The starting design is a nanobody (VHH) that sits against a largely helical surface of its target, an enamine/imine deaminase from the Terrabacteria group. All structures and effects on binding described here are computed, and should be read as plausible estimates rather than measurements.

Target sequence: MTIIKTLKAPKAIGPYSQGILVKDTLYVSGQLPVELETGVKIDDVYAATLKSLAYILEIVKAAGMVKENICKCTVYLKDLGDFATMNKAYSHFFGDHKPARAAFEVSKLPKDVVVEIDCIAVK

Starting nanobody: QLQLVESGGGLVQAGGSLRLSCTASGSTYLMGWFRQGPGKEREFVAVIRWSGGSTYYVDSVKGRFTISRDNAKNTLYLQMNSLKSEDTAVYYCAAYASSTESGFKYWGKGTRVTVSS

This is the structural model for those sequences.
Amino acid sequence: MTIIKTLKAPKAIGPYSQGILVKDTLYVSGQLPVELETGVKIDDVYAATLKSLAYILEIVKAAGMVKENICKCTVYLKDLGDFATMNKAYSHFFGDHKPARAAFEVSKLPKDVVVEIDCIAVK
Amino acid sequence: QLQLVESGGGLVQAGGSLRLSCTASGSTYLMGWFRQGPGKEREFVAVIRWSGGSTYYVDSVKGRFTISRDNAKNTLYLQMNSLKSEDTAVYYCAAYASSTESGFKYWGKGTRVTVSS
Repeated sequence: MTIIKTLKAPKAIGPYSQGILVKDTLYVSGQLPVELETGVKIDDVYAATLKSLAYILEIVKAAGMVKENICKCTVYLKDLGDFATMNKAYSHFFGDHKPARAAFEVSKLPKDVVVEIDCIAVK
Repeated sequence: QLQLVESGGGLVQAGGSLRLSCTASGSTYLMGWFRQGPGKEREFVAVIRWSGGSTYYVDSVKGRFTISRDNAKNTLYLQMNSLKSEDTAVYYCAAYASSTESGFKYWGKGTRVTVSS
């Protein structure tokens, strides 16, 4: 079991890792859409979704994997009414690659962000 | 190294129109426009996926602004109609150069748009 870290995503601020690699399988912690330098949250759902996915990809790359190794994403929304906007950003980010996905509304997210995304990647 | 050069900014009266251009020195995957108004944080405006042309706009410009591209000239456009004073900002072109990049890593220097009443 290998701990995956990168300075290109928000550092872990609690009892968790950015990523954990077990053999060929990478588990990536939920990524919040905050600016790396300032910590300021991104309120536009499209831009926020791209930011969370960008951080996921940085952690995936730090494990020696590529975007197409991402096989499952879970998308947590502050407001399910934002689904179409989230989905547009998700589609633009992944292109022709289509991970398995769940997306649903939650009662509250850390820092009151509009979206959080985690993933599983497999070599 | 991808370079982006904006042009087309200027002074325009409220209700007027302006078209911004951004020429890229190479291939892109996602291109978009951001803006920074006086005393404000830089904010997202619009984006286009280069292949296929799928677009997104923030609500404040939807119906007024149109993002488009010319593949032959490697140029991104922003057509801004029905301009309002709150559209006053420096407009930046930004891009992912390829599908392997994780974010908007390439930025132009910006072009200033001033909307007068």

Residues are numbered sequentially along each chain, not by an antibody scheme. Binder residues Y29, L30, R49 and S54 gather around target H92, while binder F44, V47 and Y56 meet target Y46. In the binder's third variable loop, S99, T100 and S102 hydrogen-bond to target K67, K61 and E58, respectively, and F104 rests against target L50. Each mutant is made from, and compared with, the best design so far.

The first mutant, Y96R, has far weaker predicted binding than the starting design. Binder Y96 only grazes target L50 and F93, yet with arginine there the nanobody cannot be placed reliably. A charge may be unwelcome beside these nonpolar residues, or the tyrosine may support the binder's own loop.

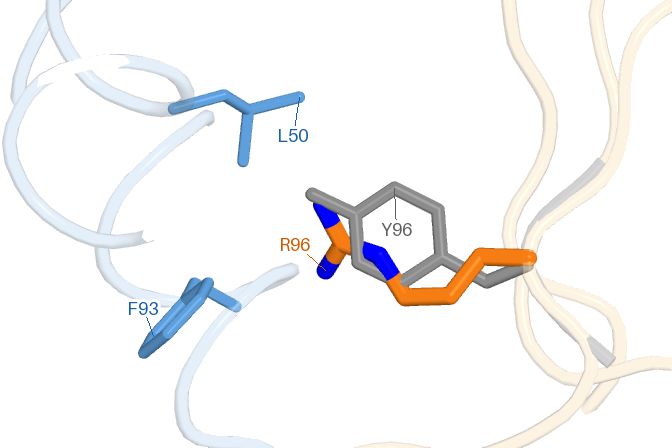
Y96R overlaid on the earlier pose, with the old side chain in gray, the new one in orange and target L50 and F93 in blue. These views use one predicted model apiece and draw its polar contacts as dashes; the text goes by what most predictions agree on, which may be fewer bonds.

S102I is far inferior by the score. The binder's serine lies against target A54, L57 and E58 and hydrogen-bonds to E58, whereas the mutant has no dependable pose. Isoleucine lacks the hydroxyl, and its branched side chain is probably too bulky so close to the helix.

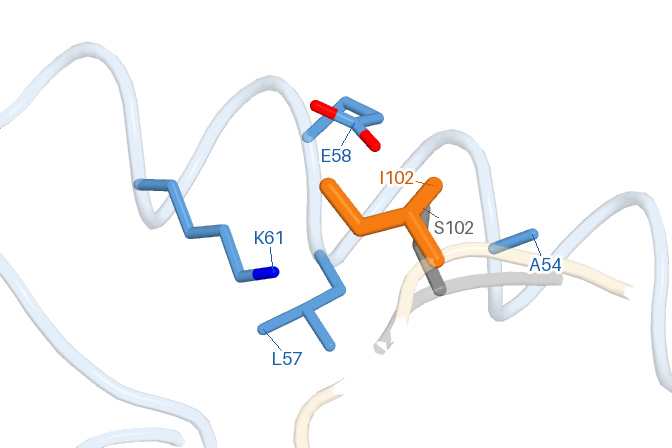
S102I overlaid on the earlier pose beside target A54, L57, E58 and K61.

S99I is predicted to impair binding severely. Binder S99 has a backbone hydrogen bond with target K67, and the mutant yields no trustworthy complex. Such a bond need not depend on the side chain, so crowding or a change in loop shape is a plausible cause.

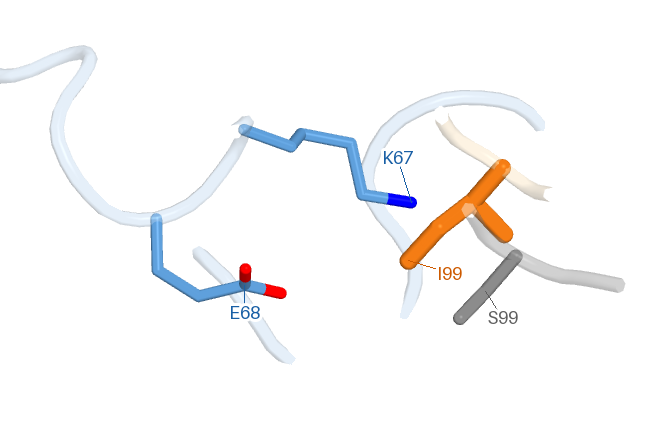
S99I overlaid on the earlier pose near target K67 and E68.

With Y29F, predicted binding is much weaker. Binder Y29 hydrogen-bonds to the backbone of target H92, while phenylalanine merely brushes target K67, H92 and F93. Because the edit removes only the hydroxyl, that bond appears to be an important anchor.

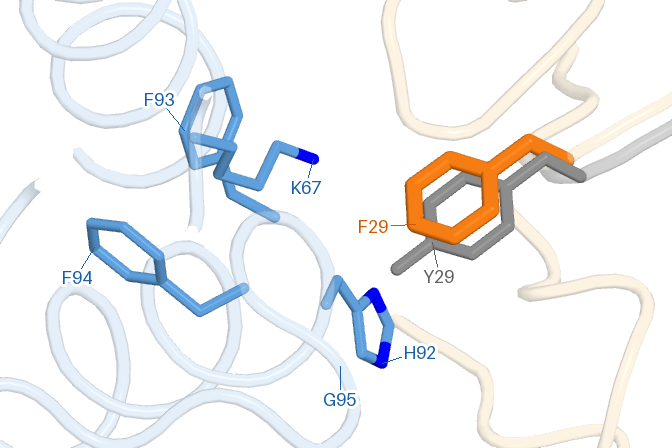
Y29F with target K67, H92, F93, F94 and G95.

Y56M also falls far below the starting design by the score. Binder Y56 hydrogen-bonds to target D44 and lies against target Y46, T85 and K88; with methionine, the placement of the nanobody becomes uncertain. A flexible side chain presumably replaces neither the broad ring nor its polar tip.

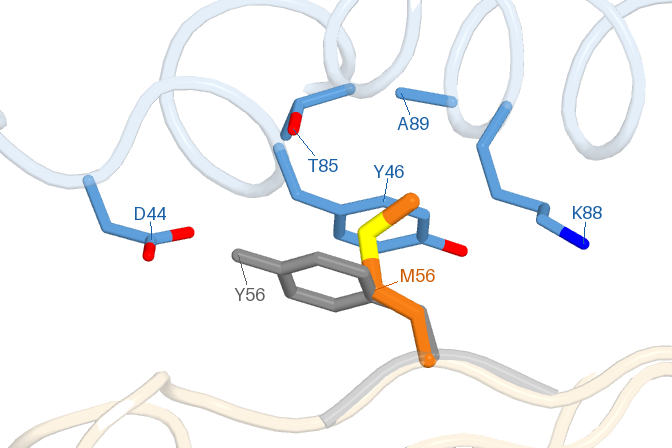
Y56M overlaid on the earlier pose among target D44, Y46, T85, K88 and A89.

Y96I greatly weakens predicted binding. Binder Y96 makes only glancing contact with target L50 and F93, but replacing it again leaves no reliable pose. Isoleucine is nonpolar, so charge alone cannot explain both mutants at this position. A structural role for the tyrosine would fit both.

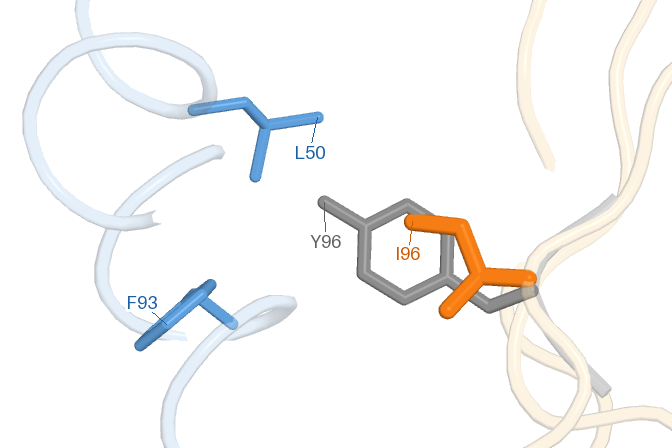
Y96I overlaid on the earlier pose beside target L50 and F93.

E101D is predicted to improve binding, and the mutant becomes the best design so far. Both glutamate and aspartate make only marginal contact with target L57 and K61, but neighboring binder S102 gains a hydrogen bond to target K61. Shortening the side chain while keeping its charge may let the loop settle more favorably against the helix.

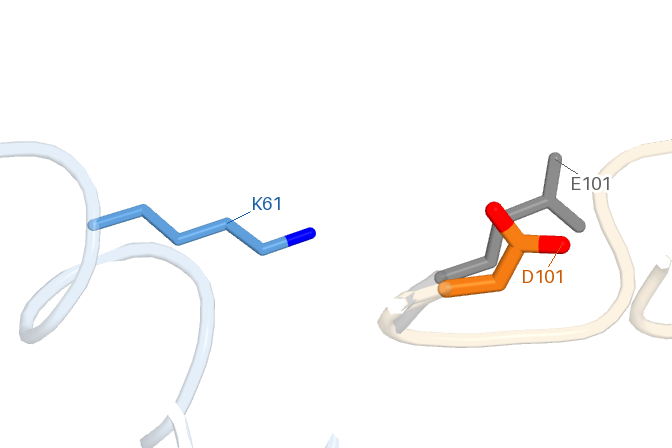
E101D with target K61.

T100S, added to E101D, is superior by the score and is carried forward as well. The backbone hydrogen bond with target K61 is present before and after, so the contacts do not explain the gain. Losing threonine's methyl group might ease the conformation of the loop.

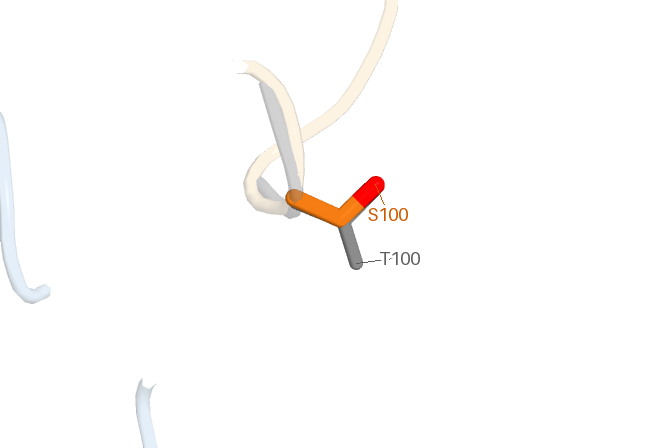
T100S, with no target residue close enough to be drawn.

Adding G52D makes predicted binding stronger, and E101D/T100S/G52D is now the best design so far. Neither glycine nor aspartate keeps up a contact with the target, but binder R49 gains a hydrogen bond to the backbone of target S91. The effect seems indirect: aspartate may restrain its own loop or help orient the arginine.

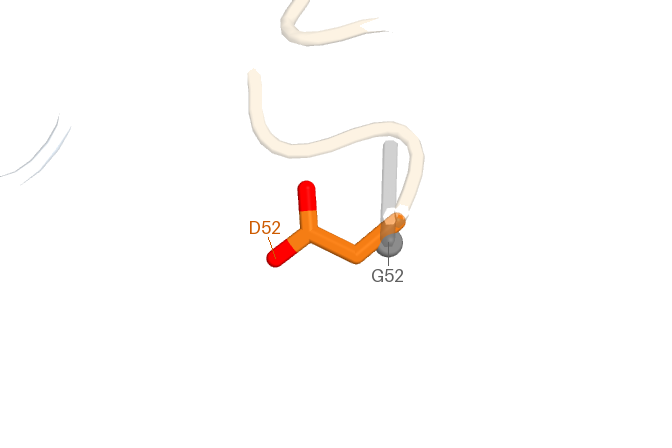
G52D, with no target residue near enough to appear.

On this background, S102Q is predicted to impair binding greatly. Glutamine lies against target L57, E58 and K61, but lacks the serine's hydrogen bonds to E58 and K61 and its contact with target A54. Elsewhere, binder Y56 loses contact with target K88. A longer side chain, even a polar one, apparently cannot reproduce the close fit of serine.

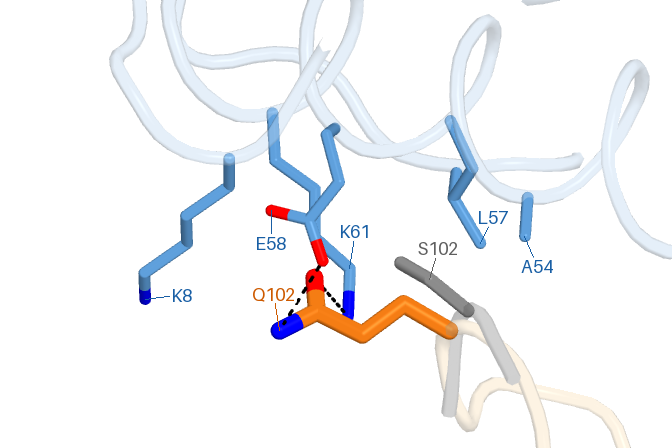
S102Q with target K8, A54, L57, E58 and K61.

Y56R is far inferior by the score. In the best design so far, binder Y56 nestles among target D44, Y46, T85 and K88 and retains its hydrogen bond to D44. The mutant adopts a different pose, in which arginine bonds to the backbone of target T38 and touches target G39 and V40. These new contacts evidently do not compensate for the original arrangement.

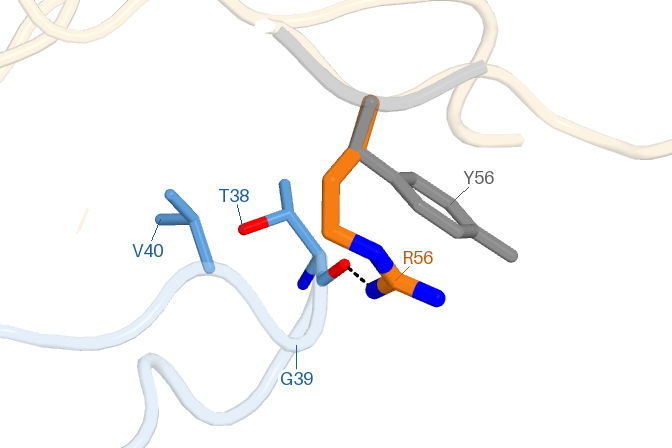
Y56R with target T38, G39 and V40, the old binder overlaid on the new pose.

Y56D gives much weaker predicted binding. The binder loses the ring that spans target Y46, T85 and K88, and no credible pose emerges. Aspartate is probably too short to cover this patch, and its charge could be repelled by target D44.

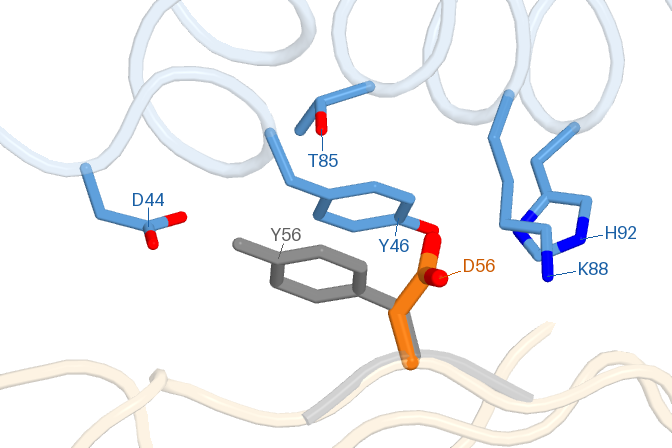
Y56D overlaid on the earlier pose among target D44, Y46, T85, K88 and H92.

Y56L is likewise predicted to impair binding severely. Leucine preserves contact with target Y46, T85 and K88, but neither touches nor hydrogen-bonds to target D44. Binder V58 also loses contact with that aspartate, while binder F44 gains it. Nonpolar contact alone thus seems insufficient, although this edit does not separate the value of the hydroxyl from that of the ring.

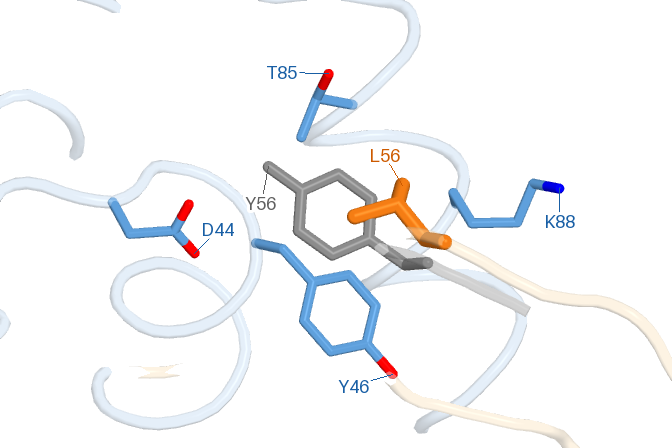
Y56L with target D44, Y46, T85 and K88.

S102D is inferior by the score, though less drastically than the other edits at this position. Aspartate stays against target L57, E58 and K61 and forms a salt bridge with K61, but brings its negative charge close to E58, formerly a hydrogen-bond partner. Contact with target A54 is lost, as is that between binder Y56 and target K88. The salt bridge may only partly offset these costs.

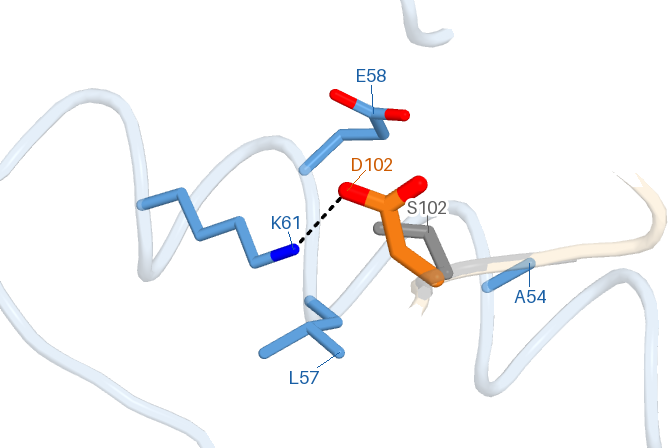
S102D with target A54, L57, E58 and K61.

T55Q leaves predicted binding essentially unchanged and is not kept. Both binder residues have a backbone hydrogen bond with target K88, which suggests that the side chain matters little here.

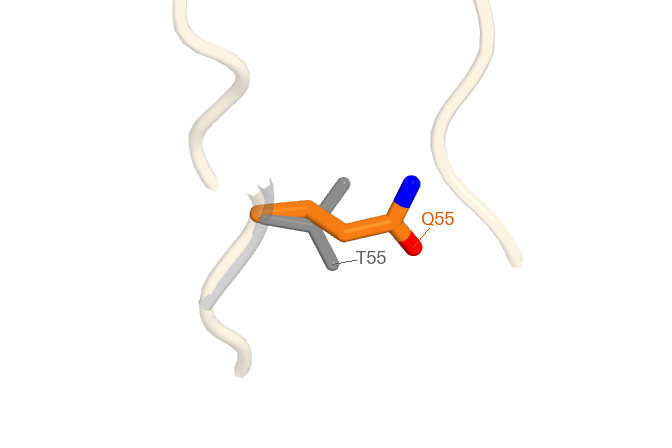
T55Q, with no target residue close enough to be shown.

Y96R, now made on E101D/T100S/G52D, again has far weaker predicted binding. The tyrosine's light contact with target L50 and F93 gives way to an uncertain pose, so the retained edits do not appear to relieve the dependence on binder Y96.

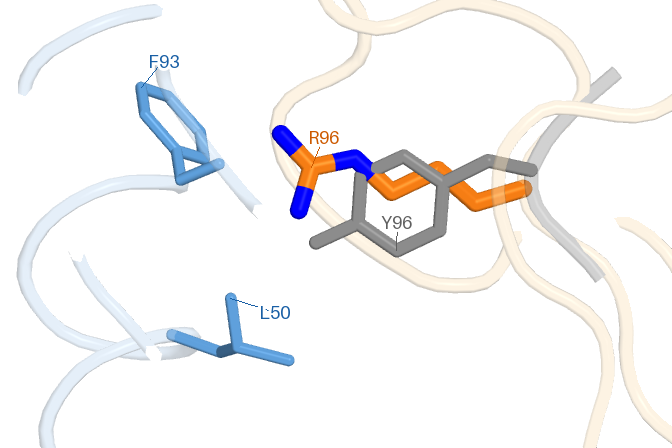
Y96R overlaid on the pose of its parent design, beside target L50 and F93.

The best design overall is E101D/T100S/G52D. It is far superior to the starting design by the score, and its interface is predicted with confidence.

Final nanobody: QLQLVESGGGLVQAGGSLRLSCTASGSTYLMGWFRQGPGKEREFVAVIRWSDGSTYYVDSVKGRFTISRDNAKNTLYLQMNSLKSEDTAVYYCAAYASSSDSGFKYWGKGTRVTVSS

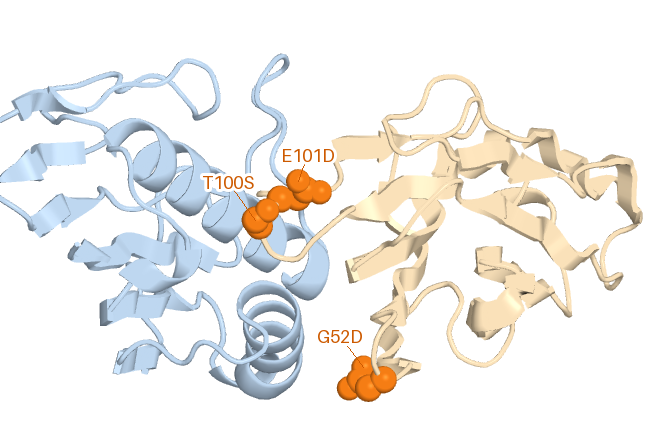
The final complex, with the target in pale blue, the binder in pale orange and the side chains from E101D/T100S/G52D as orange spheres.

The predictions favor a binder that engages three parts of this target. Around target H92, they favor a tyrosine at binder position 29, whose hydroxyl reaches the target backbone, accompanied by binder L30, R49 and S54. Across target D44, Y46, T85 and K88, they favor a tyrosine at binder position 56, supplying both a broad ring and a hydrogen bond, with nonpolar binder F44, V47 and V58 alongside. Against the helix bearing target E58 and K61, they favor a small hydrogen-bonding serine at binder position 102. The same loop adds backbone bonds from S99 and S100 to target K67 and K61, and sets F104 against target L50. Of these positions, 30, 44, 47, 49, 54, 58 and 104 are supported by modelled contacts alone, as none is varied.

The favored edits lie beside the main side-chain contacts: aspartate at binder positions 52 and 101 and serine at 100, all probably acting indirectly. The predictions argue against replacing binder Y29 or Y56, enlarging S102 or giving it a negative charge next to target E58, and placing a bulky branched residue at binder position 99. They also favor keeping binder Y96, which appears to matter far more than its slight contact with the target would suggest.